# Shaping an antibody interface against AlpA

The starting design is an antibody Fv modelled against AlpA, a predicted DNA-binding transcriptional regulator from Mycobacteriaceae. Every structure and every effect on binding described here is predicted by computation, not measured.

Target: MEADTHDKWLSRQELADRYGLPVKTPAGWASKGKGPRYAKFGKHVRYRLSDVLAWEGQQFDDRDRDSA

Starting design: VH: QVQLQESGPGLVQPSQSLSITCTVSGFSLSRYLIHWVRQSPGKGLEWLGVIFFNGLTDYNAAFISRLSISKDNSKSQVFFKMNSLQTNDTAIYFCVRLYGLYDKEEYWGQGTLVTVSA VL: DVLMTQTPLSLPVSLGDQASISCRSSQTLDSGSSSNNLEWYLQKPGQSPKLLIYKVSNRFSGVPDRFSGSGSGTDFTLKISRVEAADLGVYYCFQTHEWPMTFGGGTKLEIK

This is the structural model for those sequences.
Amino acid sequence: MEADTHDKWLSRQELADRYGLPVKTPAGWASKGKGPRYAKFGKHVRYRLSDVLAWEGQQFDDRDRDSA
Amino acid sequence: QVQLQESGPGLVQPSQSLSITCTVSGFSLSRYLIHWVRQSPGKGLEWLGVIFFNGLTDYNAAFISRLSISKDNSKSQVFFKMNSLQTNDTAIYFCVRLYGLYDKEEYWGQGTLVTVSA
Amino acid sequence: DVLMTQTPLSLPVSLGDQASISCRSSQTLDSGSSSNNLEWYLQKPGQSPKLLIYKVSNRFSGVPDRFSGSGSGTDFTLKISRVEAADLGVYYCFQTHEWPMTFGGGTKLEIK
Repeated sequence: MEADTHDKWLSRQELADRYGLPVKTPAGWASKGKGPRYAKFGKHVRYRLSDVLAWEGQQFDDRDRDSA
Repeated sequence: QVQLQESGPGLVQPSQSLSITCTVSGFSLSRYLIHWVRQSPGKGLEWLGVIFFNGLTDYNAAFISRLSISKDNSKSQVFFKMNSLQTNDTAIYFCVRLYGLYDKEEYWGQGTLVTVSA
Repeated sequence: DVLMTQTPLSLPVSLGDQASISCRSSQTLDSGSSSNNLEWYLQKPGQSPKLLIYKVSNRFSGVPDRFSGSGSGTDFTLKISRVEAADLGVYYCFQTHEWPMTFGGGTKLEIK
């Protein structure tokens, strides 16, 4: 298995922009135990794009998931 | 062709509950967010809440105690319920697919007028 | 809540004029990392609002280049370089920076 060294990291603002929602939206999800996985780099919260896509894919709960 | 259509009661008495159904076509509710917005003479346009593709919801804090949004993906329907209506809840209610970097399109329903009158 | 104040409330114009509409927010919409989350909408009589501008200055698909947006922080402007009859209606600014997302009170663009 090859590691993808080009995986993109998103700030909270960039993640919020993805959905057109306020900048505090991902933080609100995190405080409720919801939303994509995140990591801390020092004091900064970051989201790996592959984790965001995986979280989004978990939301497609039907036969599309099975056939992919 | 993407469409959203609101269906509501028209006239509601004070203290009663409001139920509005948004029926969508041309896309799957399992893949998109749906927002609710209302427009009234007193307050203009107000954002009320959003339901995510996975059923997660966020509400305007001013409405959170009396508003619930849910959906049935298989019926292509989003349900808006608001309790304890008063006359200042008279408005046109819209369901909306808002622009974002994930969803690069924007579609509004035509709106449904709800009048709260004794 | 972020209060969005639009001026003027009514803007009478002649066709072909330039129009300028102001929107001021009660707190900065600058998130520090990318762009201000400010949008402009046009609502024509009997219609739903339609998106014109997102992120201050980006025209939405199909919006003519006579529409331009500018500003930052708390002060934002929509300009229409040559008003056409199709541009008449009510313009709203909309911020997606803070919960709850909020609209301005509207500016009616109408014929003198």

Binder residues carry H: or L: for the heavy or light chain, target residues have no prefix, and numbering runs sequentially along each chain.

The Fv sits across the target stretch from D17 to T25. CDR-H3 forms backbone hydrogen bonds with helical D17 and R18, CDR-L3 covers loop residues L21 and P22, and CDR-H2 lays aromatic rings against Y19, W29 and W55. Salt bridges join L:K55 to D17 and L:E98 to K24.

## 1. H:R31->K/H:L56->Y/H:Y102->F/L:T96->S

This mutant ranks worse than the start. Originally, H:R31 rests on F60, H:L56 on K34, and H:Y102 on R18, Y19 and E56, while L:T96 grazes the G20–P22 loop. Although mostly conservative, the substitutions leave no reliable placement, so the cause is unresolved.

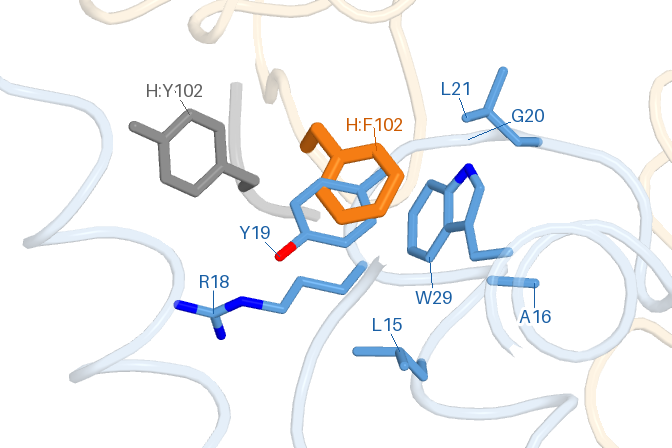
H:Y102->F overlaid on the earlier pose near R18 and Y19, with the old side chain gray, the new one orange and target residues blue. In every panel, a dashed line is a polar contact in that particular model; the text counts only contacts that most of the models share.

## 2. H:L101->A/L:K55->Y/L:E98->D

The ranking is essentially unchanged, and the start is retained. Alanine in CDR-H3 loses the backbone hydrogen bonds to D17 and R18, and tyrosine in CDR-L2 gives up the D17 salt bridge, while L:D98 still pairs with K24. New CDR-H2 contacts with Y19, W29 and W55 may offset the losses.

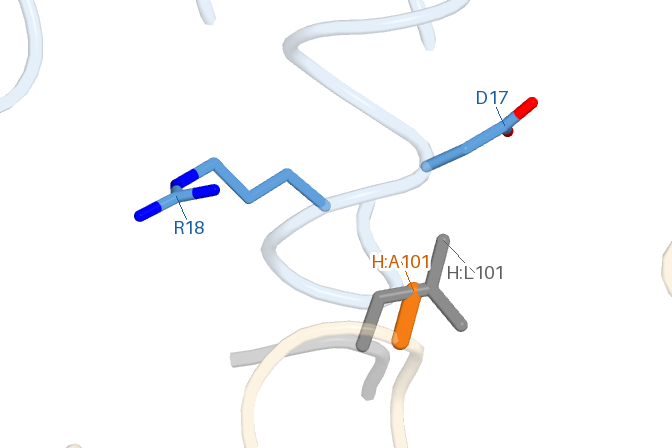
H:L101->A beside D17 and R18.

## 3. H:R31->V/H:L101->W

Together these rank worse than the start. They replace the CDR-H1 contact with F60 and the CDR-H3 leucine against D17 and R18. Tryptophan may be too bulky where the backbones meet, but the modelled complex is too uncertain to confirm this.

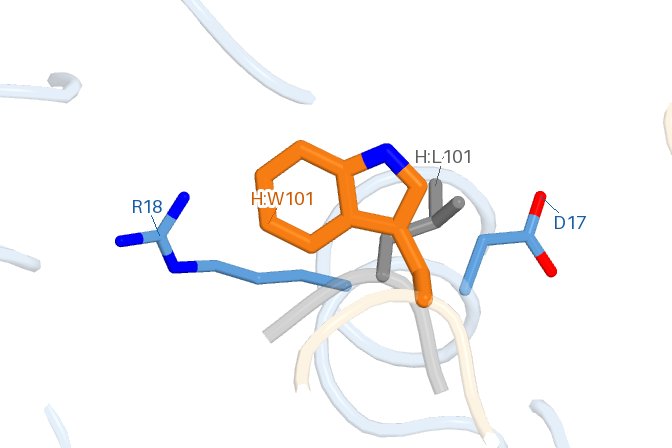
H:L101->W beside D17 and R18.

## 4. H:F52->Y/L:T96->R/L:W99->Y

This combination ranks about level with the start and is not kept. H:Y52 preserves the contacts with L21 and W29 and adds T25. In CDR-L3, L:R96 gains a hydrogen bond to the G20 backbone, but L:Y99 retains only P22 of tryptophan's partners, and the K24 salt bridge disappears. Gains and losses plausibly cancel.

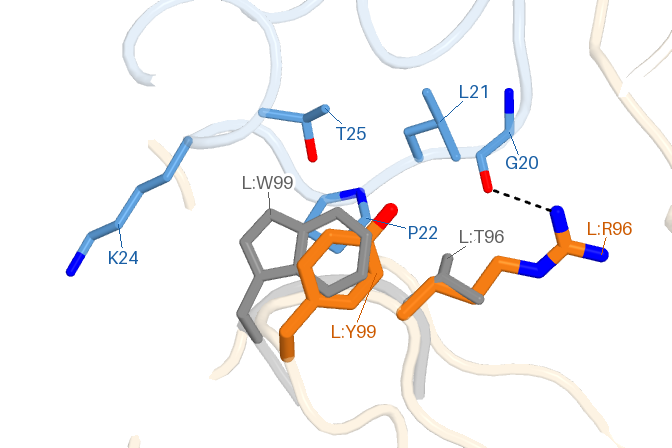
L:W99->Y/L:T96->R around G20, L21, P22 and T25.

## 5. H:H35->M/H:N54->H

The mutant ranks worse and is set aside. In the start, H:H35 lies at the edge of L21, and H:N54 in CDR-H2 sits against Q59. Neither replacement can be located with confidence, so the contacts offer no explanation.

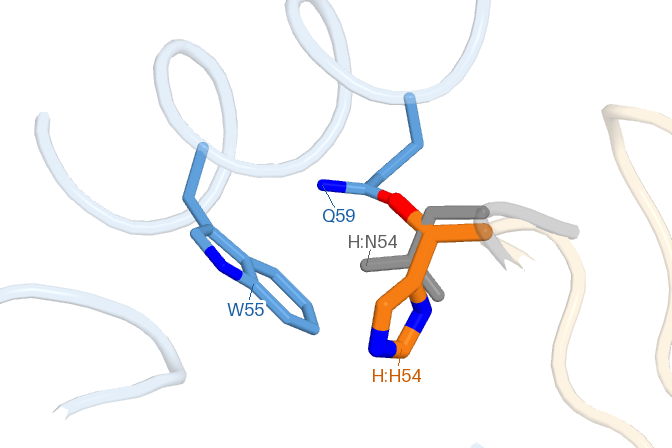
H:N54->H near W55 and Q59.

## 6. H:D58->L/L:M101->W

These substitutions rank worse than the start. Leucine removes a CDR-H2 charge near T25 and W29, while tryptophan replaces a flexible CDR-L3 methionine fitted against L21 and P22. Crowding of that loop is possible, though no dependable pose emerges.

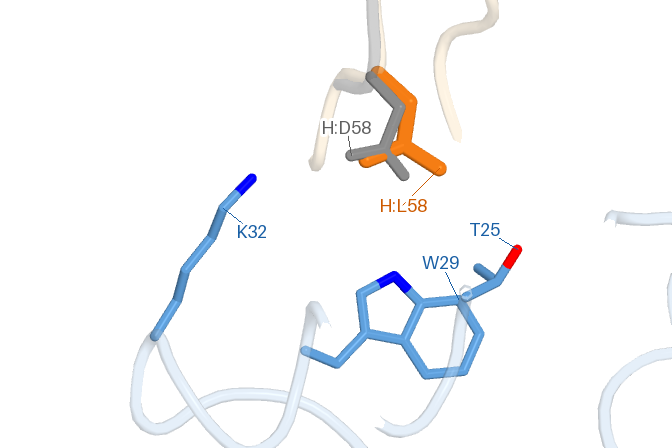
H:D58->L superimposed on the earlier pose near T25, W29 and K32.

## 7. H:L33->P/L:S33->I

A worse ranking follows from this pair. H:L33 in CDR-H1 originally contacts Y19, whereas L:S33 in CDR-L1 only brushes Q13. Proline removes a backbone hydrogen-bond donor and could distort its loop, but the mutant's position on the target is uncertain.

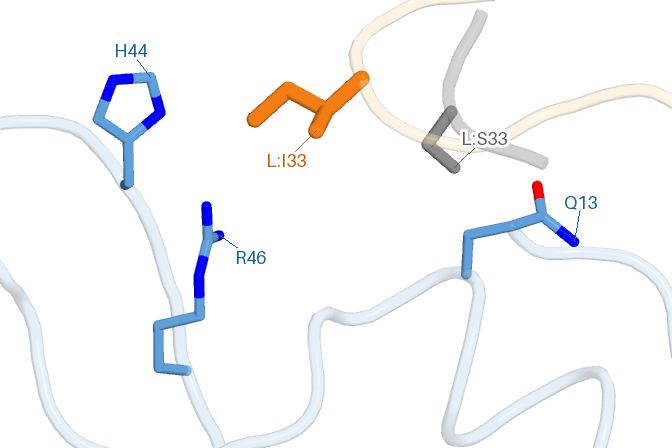
L:S33->I near Q13, H44 and R46.

## 8. H:R31->F/H:L33->H/H:L56->Y/L:T96->Y

This mutant ranks worse, leaving the start as the best design so far. Rings replace side chains facing F60, Y19, K34 and the G20–P22 loop, respectively. Their combined bulk may fit poorly, although without a trustworthy pose none can be singled out.

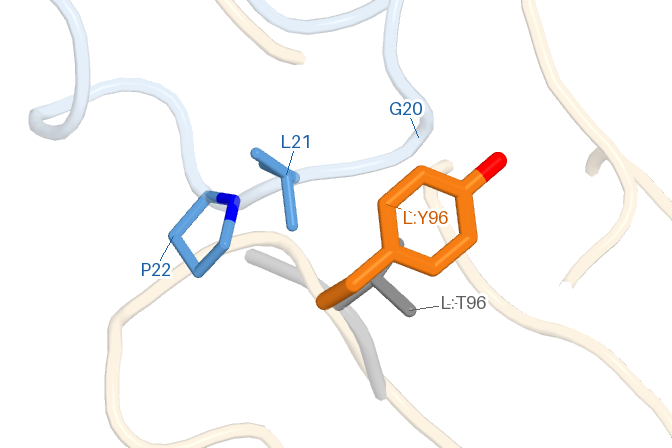
L:T96->Y laid onto the earlier pose beside G20, L21 and P22.

## 9. H:L101->V/L:W99->T

The pair ranks better and becomes the best design so far. Valine in CDR-H3 keeps leucine's packing and backbone hydrogen bonds with D17 and R18. Threonine in CDR-L3 surrenders tryptophan's hold on L21 and T25 and only skims P22. Meanwhile H:F52 gains Y19 and W55, and H:D58 hydrogen-bonds to T25. Smaller side chains may let the heavy chain settle more closely, though neither substitution is tested alone.

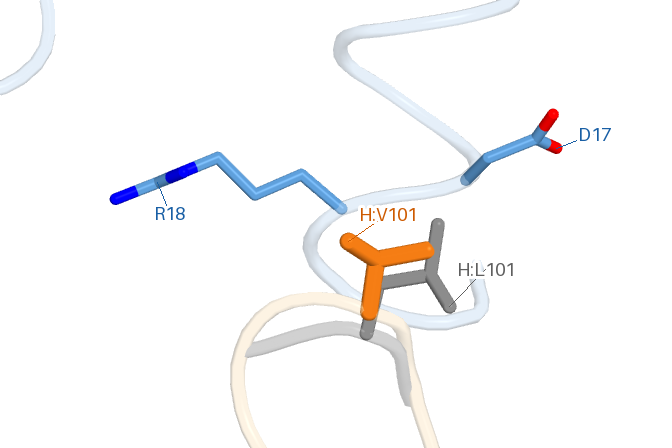
H:L101->V against D17 and R18.

## 10. H:L33->I/H:F53->N/H:L56->Y/H:V101->W

Against mutant 9, this set ranks worse. It alters contacts with Y19 and L21 at H:33 and with W29 at H:56, and removes the H:F53 ring from Y19, W55 and E56. Lost aromatic packing or tryptophan's bulk beside D17 and R18 could be responsible, but the new arrangement cannot be modelled reliably.

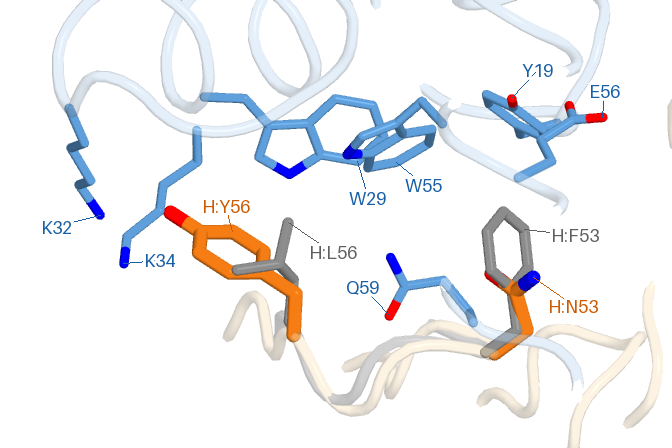
H:L56->Y/H:F53->N overlaid on the earlier pose near Y19, W29, K34 and W55.

## 11. H:S28->P/H:Y99->H/H:G100->S/L:S31->Y

This mutant ranks better than mutant 9, and all four substitutions carry forward. Where glycine made only glancing contact, H:S100 in CDR-H3 hydrogen-bonds to the R18 backbone and lies against Y19. H:P28, H:H99 and L:Y31 make no persistent contact, so the bond from L:S31 to Q13 is lost. D17 exchanges H:V101 for a hydrogen bond with L:N37, and H:L33 leaves Y19. The small, polar serine offers the most direct explanation, but its contribution is not isolated.

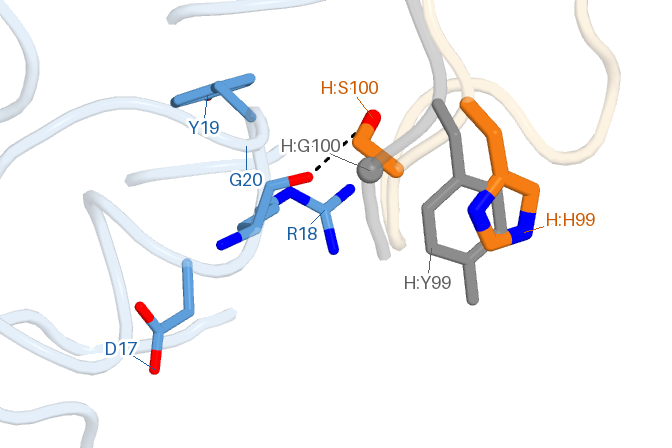
H:G100->S/H:Y99->H beside D17, R18, Y19 and G20.

## 12. H:F52->Y/H:L98->R/H:V101->S

The result ranks far better and replaces mutant 11 as the best design so far. In CDR-H3, H:R98 hydrogen-bonds to the G20 backbone, where leucine had no lasting contact. H:S101 trades valine's packing against R18 for packing against D17 and hydrogen-bonds to the backbone of both. Carbonyls are often exposed where a helix gives way to a loop, which may explain why these donors suit the site.

H:Y52 keeps L21 and W29 but releases Y19 and W55. The pose also shifts: H:R31 forms a salt bridge with D62, H:N54 pairs backbones with Q59, and H:F53 moves from W55 and E56 to F60. Since H:F52->Y also appears in the neutral mutant 4, any benefit from it probably depends on context.

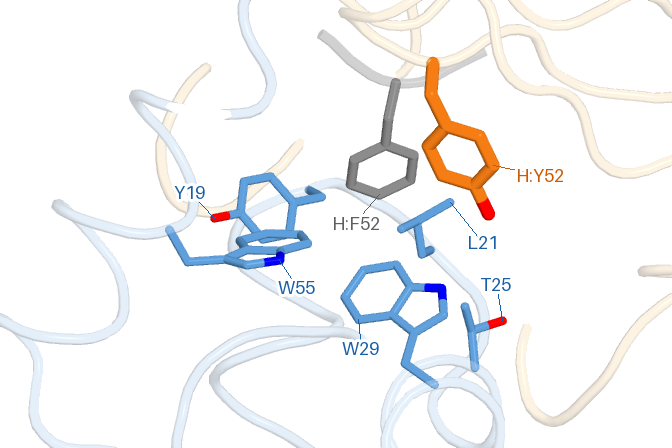
H:F52->Y among Y19, L21, W29 and W55.

## 13. H:Y52->F/L:Y31->F/L:K55->R

These conservative substitutions rank far worse than mutant 12. Locally, H:F52 regains W55, L:R55 preserves the D17 salt bridge, and L:F31 keeps R12 and V23 but loses K24, all of which L:Y31 reaches in the shifted pose. Farther away, the D62 salt bridge, the Q59 backbone pairing and a bond from framework H:N73 to D61 vanish. One or both tyrosine hydroxyls may support that pose, although the larger arginine could also disturb it.

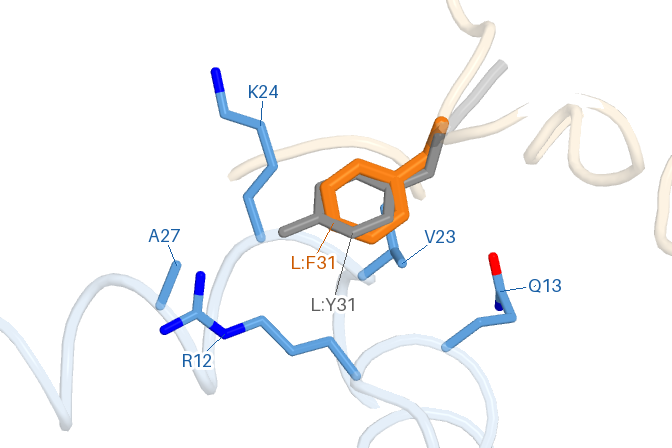
L:Y31->F near R12, V23 and K24.

## 14. H:L33->T/H:Y52->N

This pair ranks far worse and is discarded. Threonine scarcely reaches Y19 and L21, which leucine covered, and asparagine retains L21 but loses W29. H:F53 returns to W55 and E56 as bonds to Q59, D61 and D62 break. Short polar side chains seem unable to cover this hydrophobic patch.

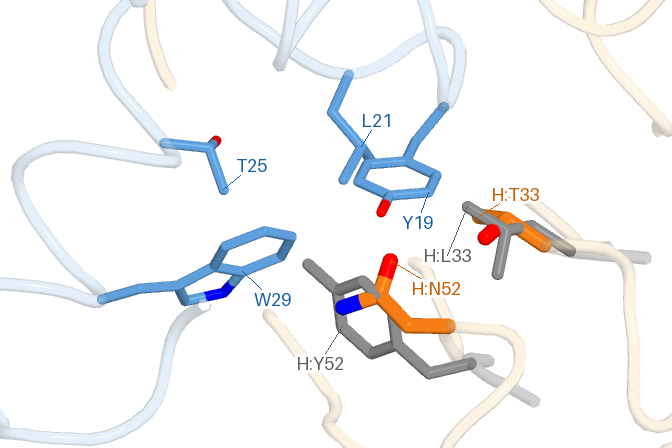
H:Y52->N/H:L33->T facing Y19, L21 and W29.

## 15. H:H35->V/H:S100->L

Compared with mutant 12, the design ranks far worse. H:V35 loses histidine's light touch on G20 and L21. H:L100 still meets Y19 but has no hydroxyl, and this position's bond to the R18 backbone disappears. New R18 contacts from H:S101 apparently do not make up for this and for the lost bonds to Q59 and D62.

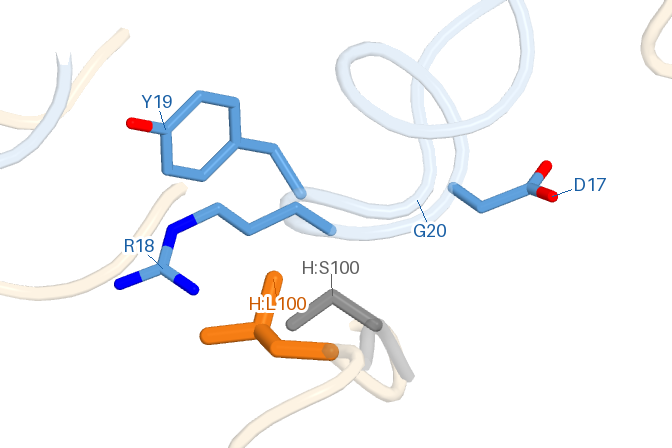
H:S100->L beside R18 and Y19.

## 16. H:Y52->H/H:S100->Q/L:M101->L

The mutant ranks far worse, so mutant 12 stands. H:H52 loses W29, and H:Q100 keeps Y19 without bonding to R18, while L:L101 contacts P22 as methionine did. Backbone links to Q59 and D61 also go. Glutamine can donate hydrogen bonds, so its failure to do so here suggests that length matters as well as polarity.

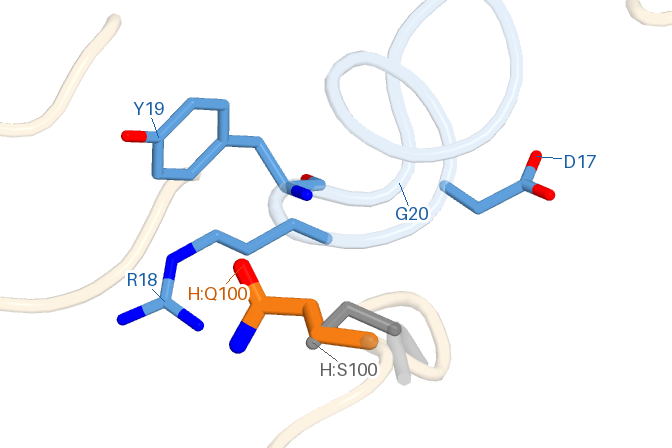
H:S100->Q beside R18 and Y19.

## 17. L:H97->L/L:E98->Q/L:T99->M

These CDR-L3 substitutions leave the ranking about the same and are not adopted. L:L97 keeps the backbone bond to K24 but loses V23, L:Q98 replaces the K24 salt bridge with a hydrogen bond, and L:M99 meets P22 more fully than threonine. The H:N73 bond to D61 is lost too, suggesting that it is dispensable.

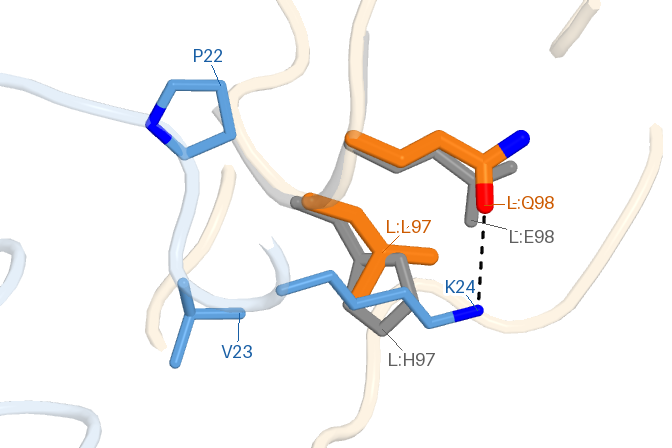
L:H97->L/L:E98->Q near P22, V23 and K24.

## What the predictions favor

Mutant 12 is the best design overall and ranks far better than the start, with a confidently predicted interface. It carries H:S28->P/H:F52->Y/H:L98->R/H:Y99->H/H:G100->S/H:L101->S and L:S31->Y/L:W99->T.

Final design: VH: QVQLQESGPGLVQPSQSLSITCTVSGFPLSRYLIHWVRQSPGKGLEWLGVIYFNGLTDYNAAFISRLSISKDNSKSQVFFKMNSLQTNDTAIYFCVRRHSSYDKEEYWGQGTLVTVSA VL: DVLMTQTPLSLPVSLGDQASISCRSSQTLDYGSSSNNLEWYLQKPGQSPKLLIYKVSNRFSGVPDRFSGSGSGTDFTLKISRVEAADLGVYYCFQTHETPMTFGGGTKLEIK

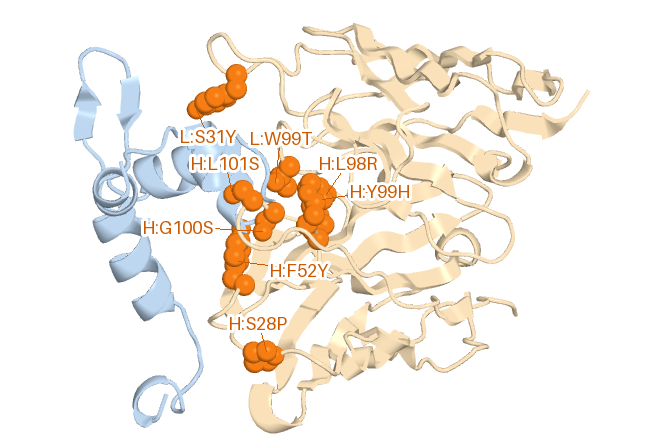
The final complex, with the target pale blue, the binder pale orange and side chains that differ from the start as orange spheres.

The predictions favor CDR-H3 hydrogen-bond donors directed at the backbone of D17, R18 and G20: a long arginine at H:98 and small serines at H:100 and H:101. Beside them, the hydrophobic surface of Y19, L21 and W29 is best served by leucine at H:33, tyrosine at H:52 and phenylalanine at H:53. The favored pose extends to Q59 and D62 through polar H:N54 and positively charged H:R31, and every mutant that ranks far worse loses the backbone pairing with Q59.

On the light chain, aromatic L:Y31 covers R12, V23 and K24, L:M101 rests on P22, and L:K55 and L:E98 complement the charges of D17 and K24. Positions L:97 to L:99 appear comparatively tolerant, and the charge at L:98 seems replaceable.

Because substitutions always come in groups, these preferences are inferences. Within that limit, the predictions argue against tryptophan at H:101, longer side chains at H:100, smaller polar residues at H:33 and H:52, and assuming that a conservative exchange will preserve the pose.